# Fitting a minibinder to the strand edge of Legionella CheW

A protein that docks on an exposed strand must trade water for well-aligned hydrogen bonds while accommodating a mix of greasy and charged side chains. That is the problem this site on the Legionella chemotaxis protein CheW poses for a 91-residue minibinder. All structures here are modeled, so every effect on binding is a prediction, not a measurement.

Target: MMSNQSDSEKQLVIFRLQQEEFGIDIMQVREIVPMMIISRLPNAPNHIEGVINLRGRVIPVMNLNERLGLSQFSESIQPKRIVVVEVDEATIGLLVDDVPEILRIAKDKIESSSEIIKKRKNAWYIQGVGKLDTRLIIILDLSEILSLADQNLVENASHGEAHE

Starting binder: MAKIKVRREPGVVVLSYGNYVVRIKLPDEGAEVSVRPNGQITIRADDRTIYIYSLESLLEGLDDDDDYATVTLVSSSDPNRVLEVELRRAE

A model of the two together, with the target as the first chain:
Amino acid sequence: MMSNQSDSEKQLVIFRLQQEEFGIDIMQVREIVPMMIISRLPNAPNHIEGVINLRGRVIPVMNLNERLGLSQFSESIQPKRIVVVEVDEATIGLLVDDVPEILRIAKDKIESSSEIIKKRKNAWYIQGVGKLDTRLIIILDLSEILSLADQNLVENASHGEAHE
Amino acid sequence: MAKIKVRREPGVVVLSYGNYVVRIKLPDEGAEVSVRPNGQITIRADDRTIYIYSLESLLEGLDDDDDYATVTLVSSSDPNRVLEVELRRAE
Repeated sequence: MMSNQSDSEKQLVIFRLQQEEFGIDIMQVREIVPMMIISRLPNAPNHIEGVINLRGRVIPVMNLNERLGLSQFSESIQPKRIVVVEVDEATIGLLVDDVPEILRIAKDKIESSSEIIKKRKNAWYIQGVGKLDTRLIIILDLSEILSLADQNLVENASHGEAHE
Repeated sequence: MAKIKVRREPGVVVLSYGNYVVRIKLPDEGAEVSVRPNGQITIRADDRTIYIYSLESLLEGLDDDDDYATVTLVSSSDPNRVLEVELRRAE
């Protein structure tokens, strides 16, 4: 029976950055694609890898490890993935280390960001934390991760502007 | 916006959207398929074999001059696990 699962559950796309598990709401995901050729953007911030051409659509790609200040010491046996998301009308690719799973999680297993912010000053990107037995899943606030400056880069890449 | 109509045949899911027909060859008969009103398509073969794609993005793979194209979907966890998709523009 599928009656009220959306009211009591969240569906998260789970991905890895280094040794940690992260999640985003599946409703924000447009698609997940394998690693592709990324063309560099001049003068882009370090966390912007460049752009990809996804079937004729130019999409900027953000390196989440760089955006969140994470180290890439670990060797990954899984090929990297690009998670294409839509946030506030912006379409952007998130470069992540792995996408192992889609998880259905009860909302009462999620600790809200307001409680997390009270405990940690460096948790600006956290919407919440899902707690499942031995797993801790950091749920990202994509609106906070995609800054105004990053949104301007998304707009410029989409329009292909040569001046300004 | 045109309504997305979904029909399941043996081993295939058929989506009808406007004058487009999209046929997705499933990994097995038990695969779970979800098509949301915004065009998100999720195919789950098992806990580890998942495909998430946008109908709109897939249709961008069909050039304006062509009535037919194929696209390969790659699973989120394994680049060697692929599904074939046929895209057609009906007359």

Initially, binder strand 6 pairs with the backbone of target R30 and I32, and neighboring strands reach target I26, M27, I102 and R104. Each trial mutates the incumbent, the best binder so far.

## The flanking strands

Problem: Binder R36 rests against target I26 and M27, R48 grazes target P100, and Y53 leans on target E31. Is R36L with R48E and Y53F an upgrade?

Solution: No, a predicted downgrade, and the starting design stays. The variant cannot be placed reliably. Leucine seems suited to a greasy patch, but its effect is inseparable from the charge reversal and the lost hydroxyl.

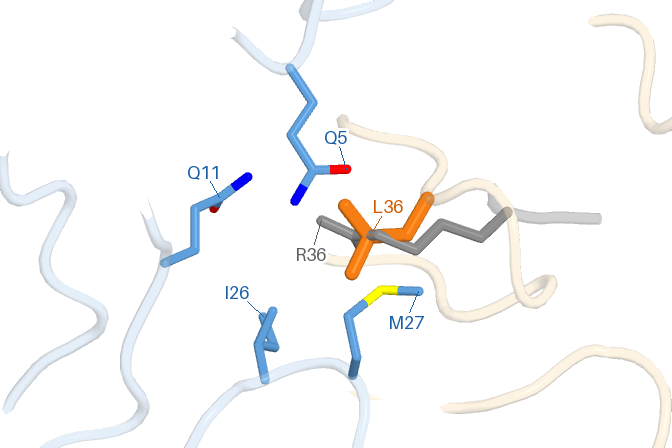
R36L beside target Q11, I26 and M27, with the old side chain gray, the new one orange and target residues blue. The close-ups each come from a single predicted structure, whose polar contacts are dashed; only those that persist from model to model count as bonds in the text.

Problem: Binder E32 forms a salt bridge with target R104, while L73 has no regular partner. What do E32R and L73F do to binding?

Solution: Predicted binding becomes weaker, and the docking is uncertain. Exchanging attraction for repulsion is one possible cause; crowding within the binder by phenylalanine is another.

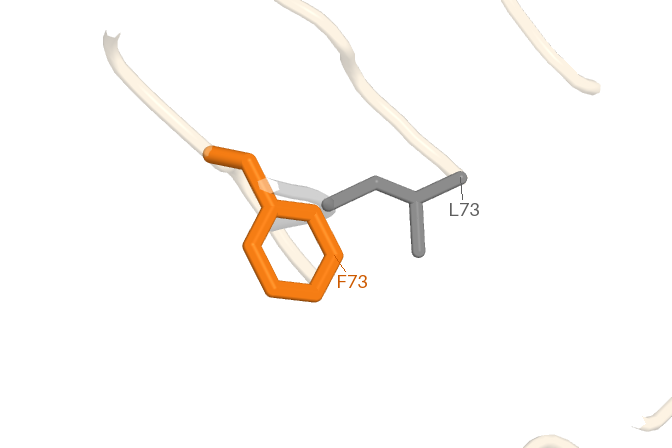
L73F, superimposed on the earlier design's pose, with no target residue near enough to draw.

## The pairing strand and nearby loop

Problem: Binder I52 pairs its backbone with target I32 and touches target I32 and I102. S77 brushes target R81 and V99. Is the I52V, S77N variant a tighter or looser binder?

Solution: Tighter, by prediction, and it becomes the incumbent. V52 keeps its hold on target I32 but no longer reaches I102, while N77 hydrogen-bonds to the backbone of target P100. The new bond, an easier fit for valine, or both could account for the gain.

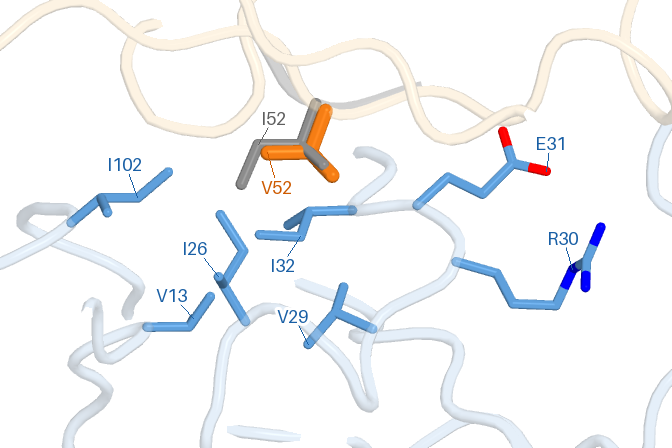
I52V among target I26, V29, R30, E31, I32 and I102.

Problem: Binder E32 still bridges to target R104, D78 skims target R81, and A90 lacks a lasting contact. Would E32R, D78A and A90K tighten or loosen the grip?

Solution: They are predicted to tighten it, and all three carry forward. R32 and K90 have no consistent partner, and A78 still skims target R81. Binder R44 no longer sits near target R104, which may ease repulsion, but the contacts explain little. The original salt bridge appears dispensable here.

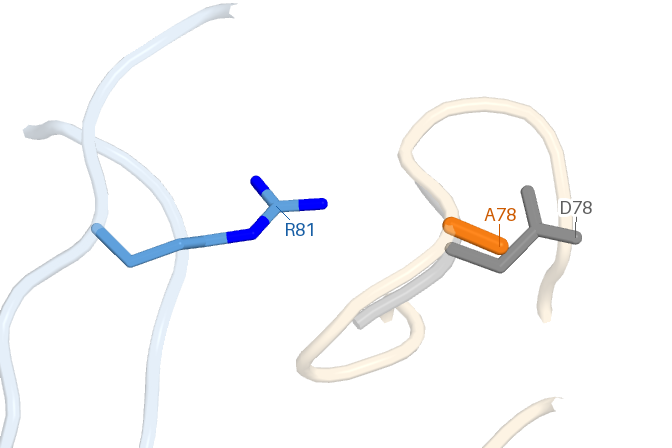
D78A next to target R81.

## The central pairing and its neighbors

Problem: Binder V52 pairs with target I32, L58 lies against target R55, and P79 grazes target R81. Will V52Y, L58F and P79L let the binder engage more strongly?

Solution: No, far less strongly in the model, with no dependable arrangement. Tyrosine may be too large for the strand junction, though the other mutations also add bulk.

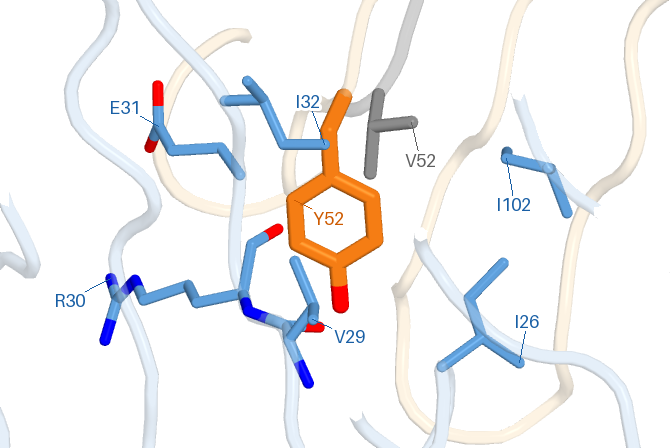
V52Y, overlaid on the earlier design's pose, near target V29, R30, E31, I32 and I102.

Problem: Binder V52 sits against target I32, and Y53 against target E31. How do V52W and Y53R change affinity?

Solution: They sharply lower predicted affinity, and the docking is unresolved. Arginine could in principle pair with the glutamate, but tryptophan may force the strands apart, and removing tyrosine may cost support.

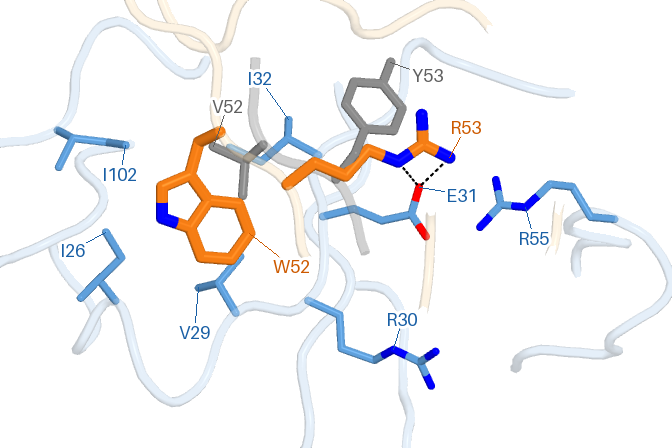
V52W and Y53R with target R30, E31, I32, R55 and I102.

Problem: Binder Y53 touches target E31, and V74 touches target P34. Is Y53R with V74Y an upgrade?

Solution: No, a steep computed downgrade, without a trustworthy complex. Y53R now accompanies a loss with V52 intact, which casts suspicion on it. Target R55 nearby could repel it, but the bulky Y74 is also a candidate.

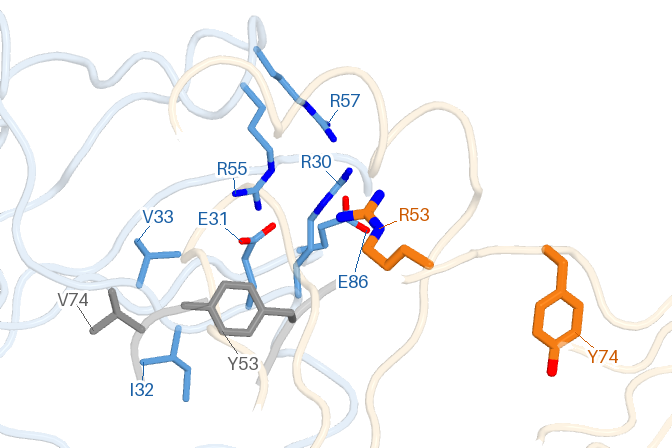
Y53R and V74Y, overlaid on the earlier design's pose, near target E31, V33, R55 and R57.

Problem: Binder Q40 hydrogen-bonds to the backbone of target I26 and V29, as N77 does to target P100. E60 brushes target R55 and R57. What follows from Q40L, E60Q and N77R?

Solution: Modeled binding becomes much weaker, and no clear placement emerges. Leucine's side chain cannot hydrogen-bond, and arginine has a very different reach from asparagine, so both backbone anchors may be lost.

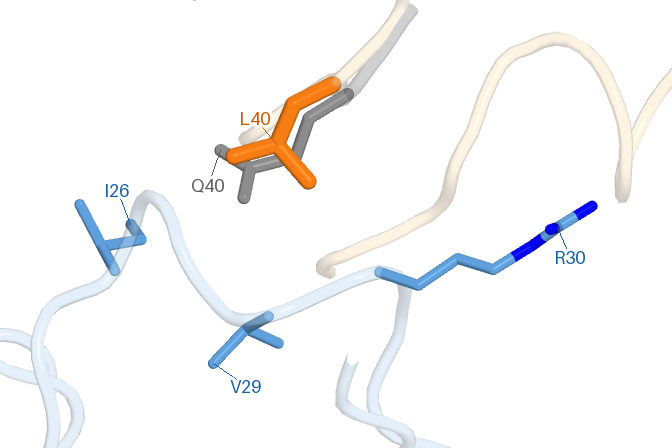
Q40L, superimposed on the earlier design's pose, beside target I26, V29 and R30.

Problem: Binder V52 and Y53 still meet target I32 and E31, respectively. Is the V52I, Y53F variant tighter or looser?

Solution: Far looser, by prediction, with an uncertain position. The starting design docks with isoleucine, so size alone is an incomplete explanation. Y53F also appears in the first trial, suggesting the hydroxyl matters, although neither trial isolates it.

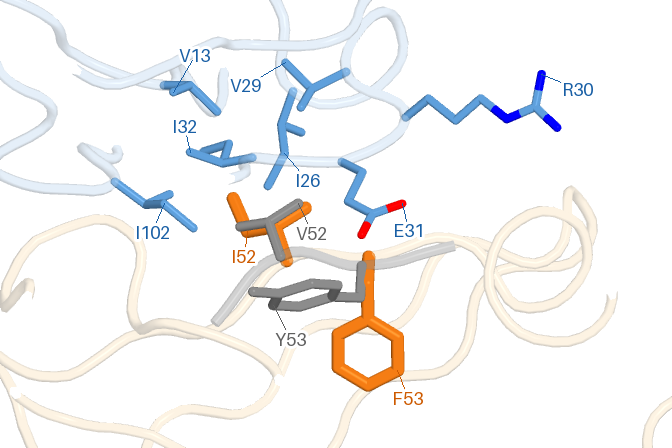
V52I and Y53F near target V29, R30, E31, I32 and I102.

## Around the target's hydrophobic patches

Problem: Binder R36 lies on target I26 and M27. In the incumbent, R44 hydrogen-bonds to target Q11 and touches target I102. Would R36Y and R44E tighten or loosen the grip?

Solution: Tighten it, the model predicts, and both are kept. Y36 covers target I26 and M27 and hydrogen-bonds to Q11. E44 stays against target I102 and forms a salt bridge with R104. Binder P37 now meets target M27, and R32 settles against target R104 despite their like charges. A ring with a polar tip and a complementary charge plausibly both help.

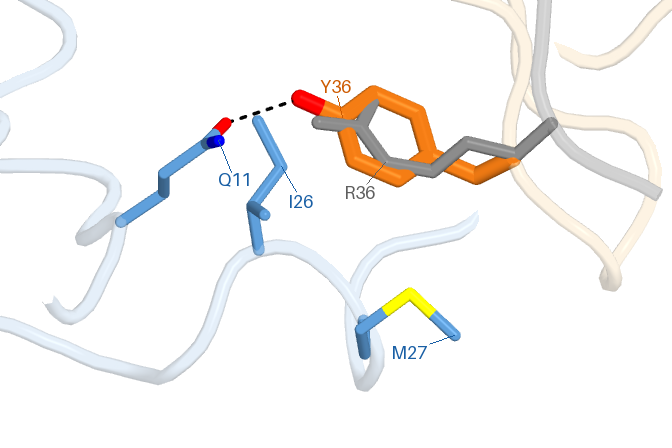
R36Y beside target Q11, I26 and M27.

Problem: Binder I50 contacts target E101 and I102, S54 bonds to target R30 through backbone pairing and a further hydrogen bond, and P79 skims target R81. Will I50P, S54T and P79D strengthen engagement?

Solution: No, predicted engagement is much weaker, and the binder shifts. P50 adds target V99 to its contacts, D79 has no stable partner, and T54 merely rests against target R30. Binder P37 loses target M27, and N38 its bonds to the backbone of target M27 and V29. Proline may distort the strand; new nonpolar contacts apparently cannot replace the lost bonds.

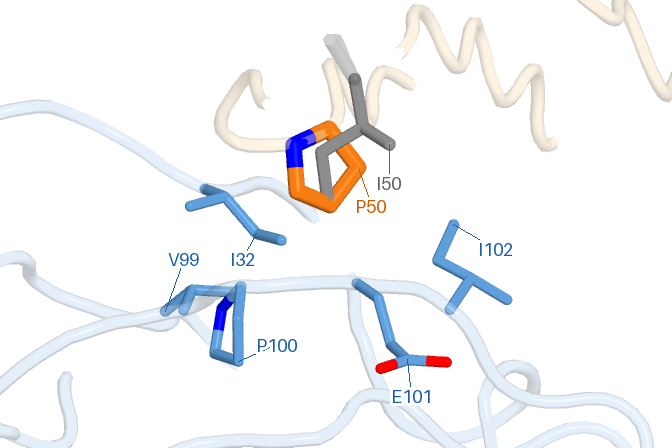
I50P among target I32, V99, P100, E101 and I102.

Problem: Binder V74 touches target P34. S76 nestles against target I32 and hydrogen-bonds to its backbone, while its own backbone bonds to target R81. How do V74L and S76M change affinity?

Solution: Computed affinity falls steeply. L74 still meets target P34. M76 keeps the R81 bond and spreads across target I32, V99, E101 and I102, but loses the bond to I32. Binder R32, P37 and N38 also lose contacts, suggesting that extra bulk disturbs the wider fit.

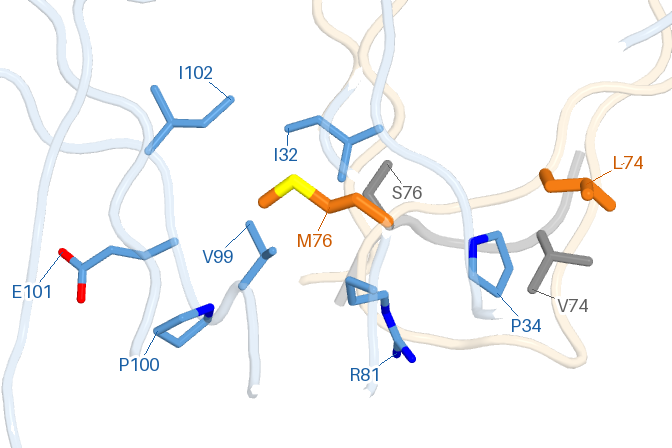
S76M and V74L near target I32, P34, R81, V99, E101 and I102.

## Across the binder's sheet

Problem: Binder Q40 bonds to the backbone of target I26 and V29 and leans on I26. I50 lies against target E101 and I102. Is Q40D with I50Q an upgrade?

Solution: No, a large predicted downgrade, with no reliable docking. Aspartate cannot donate hydrogen bonds to backbone carbonyls, and glutamine is probably a poorer cover for target I102.

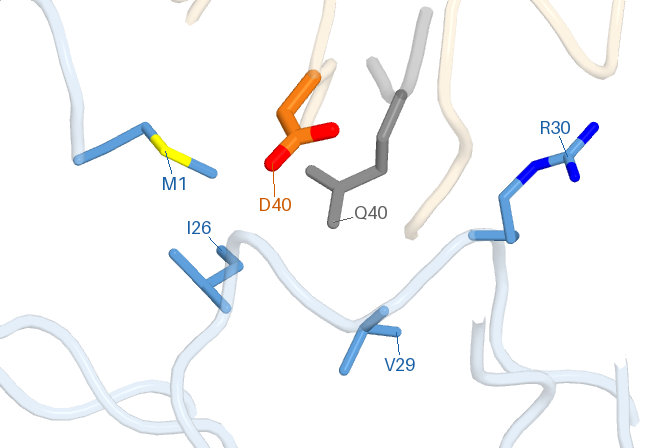
Q40D beside target I26, V29 and R30.

Problem: Binder V52 now touches target E31 as well as pairing with I32, and L58 rests on target R55. What do V52Q and L58D do to binding?

Solution: Binding is predicted to weaken greatly, and the complex is poorly defined. Burying an amide at the strand junction may be costly. Aspartate could attract target R55, but gives up leucine's nonpolar surface.

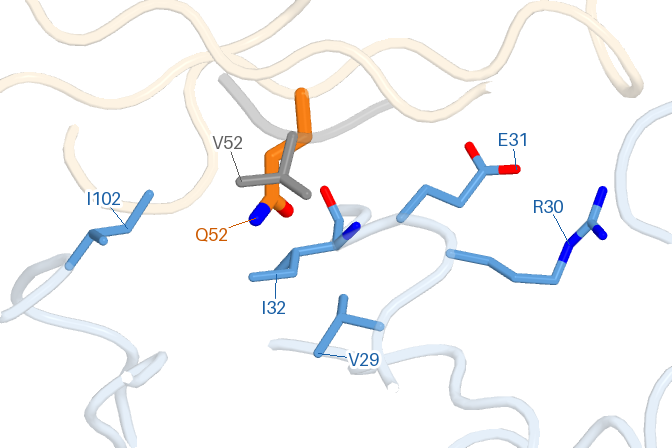
V52Q, overlaid on the earlier design's pose, near target R30, E31, I32 and I102.

Problem: Binder E44 touches target I102 and bridges to R104, while P79 grazes target R81. Is the E44A, P79K variant tighter or looser?

Solution: Much looser in the model, with no settled placement. Alanine removes the acid that may offset repulsion between binder R32 and target R104, and lysine adds positive charge near target R81.

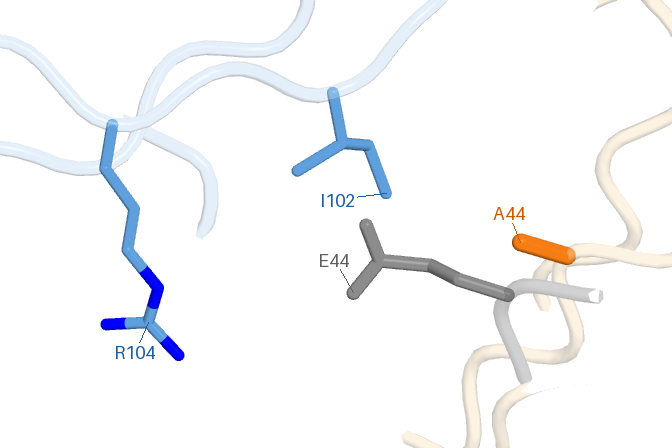
E44A beside target I102 and R104.

Problem: Binder S54 hydrogen-bonds to target R30, and S76 to target I32 and R81. Would S54Y and S76Y tighten or loosen the grip?

Solution: Loosen it greatly, by prediction, leaving the docking in doubt. Tyrosine retains a hydroxyl but holds it much farther out, and the rings probably crowd the target's backbone.

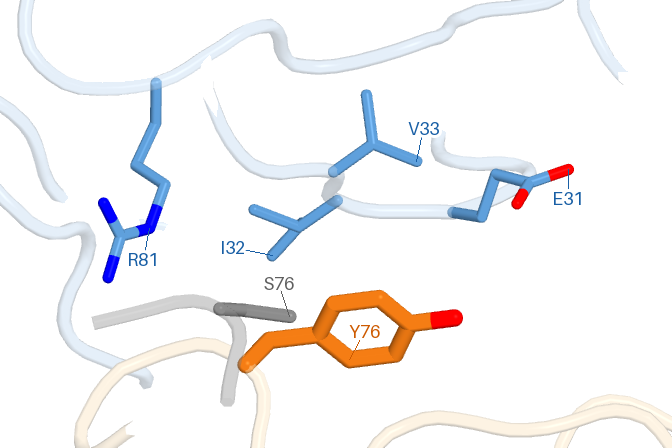
S76Y among target E31, I32, V33 and R81.

Problem: Binder I50 covers target E101 and I102, and V52 meets target E31 and I32. Will I50G and V52I let the binder engage more strongly?

Solution: No, modeled engagement drops sharply, and no convincing complex forms. Glycine removes the side chain and may loosen the strand, a loss the extra carbon at position 52 seems unable to offset.

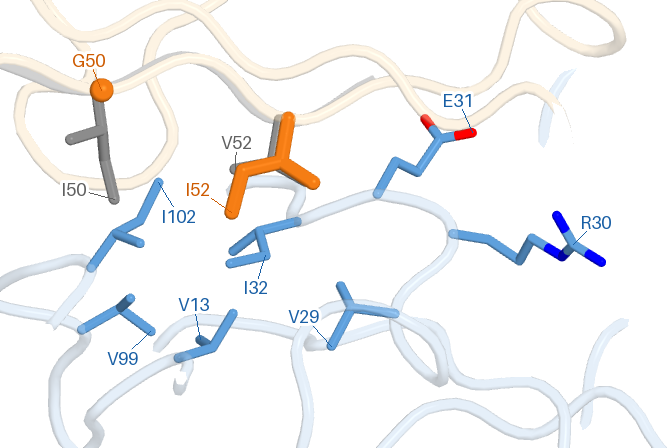
V52I and I50G near target E31, I32, V99 and I102.

Problem: Binder Q40 touches target I26 and bonds to the backbone of I26 and V29. E56 brushes target R30. How do Q40N and E56D change affinity?

Solution: They greatly lower predicted affinity. N40 preserves the backbone bonds but no longer lies against target I26, which binder T42 now touches. D56 has no persistent partner, and binder N38 loses its bond to target V29. Shorter reach may strain the fit, though these modest changes hardly explain so large a drop.

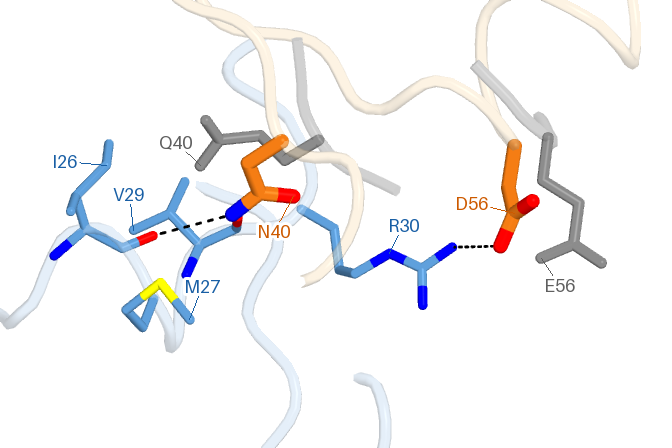
Q40N and E56D near target I26, M27, V29 and R30.

## What the target favors

The best design carries E32R, R36Y, R44E, I52V, S77N, D78A and A90K. It is predicted to bind far better than the start, with a confidently modeled interface.

Final binder: MAKIKVRREPGVVVLSYGNYVVRIKLPDEGARVSVYPNGQITIEADDRTIYVYSLESLLEGLDDDDDYATVTLVSSNAPNRVLEVELRRKE

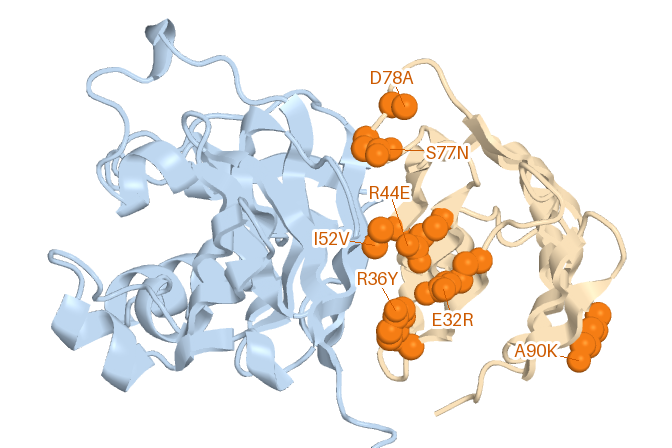
The final complex, with the target pale blue, the binder pale orange and side chains that differ from the start as orange spheres.

Because mutations come in groups, individual preferences are inferences. The predictions favor a strand paired with target R30 and I32, using compact V52 and S54 and retaining Y53. Around it, small or amide side chains bond to the target's backbone: binder N38 to M27 and V29, Q40 to I26 and V29, S76 to I32, and N77 to P100.

They also favor tyrosine at binder position 36 for target Q11, I26 and M27, and glutamate at 44 for target R104. Binder I50, V74 and L58 provide nonpolar cover for target I102, P34 and R55, respectively.

The models argue against bulky side chains at binder positions 52, 54, 74 and 76, proline or glycine at 50, shortening Q40, and trading backbone hydrogen bonds for more greasy contact.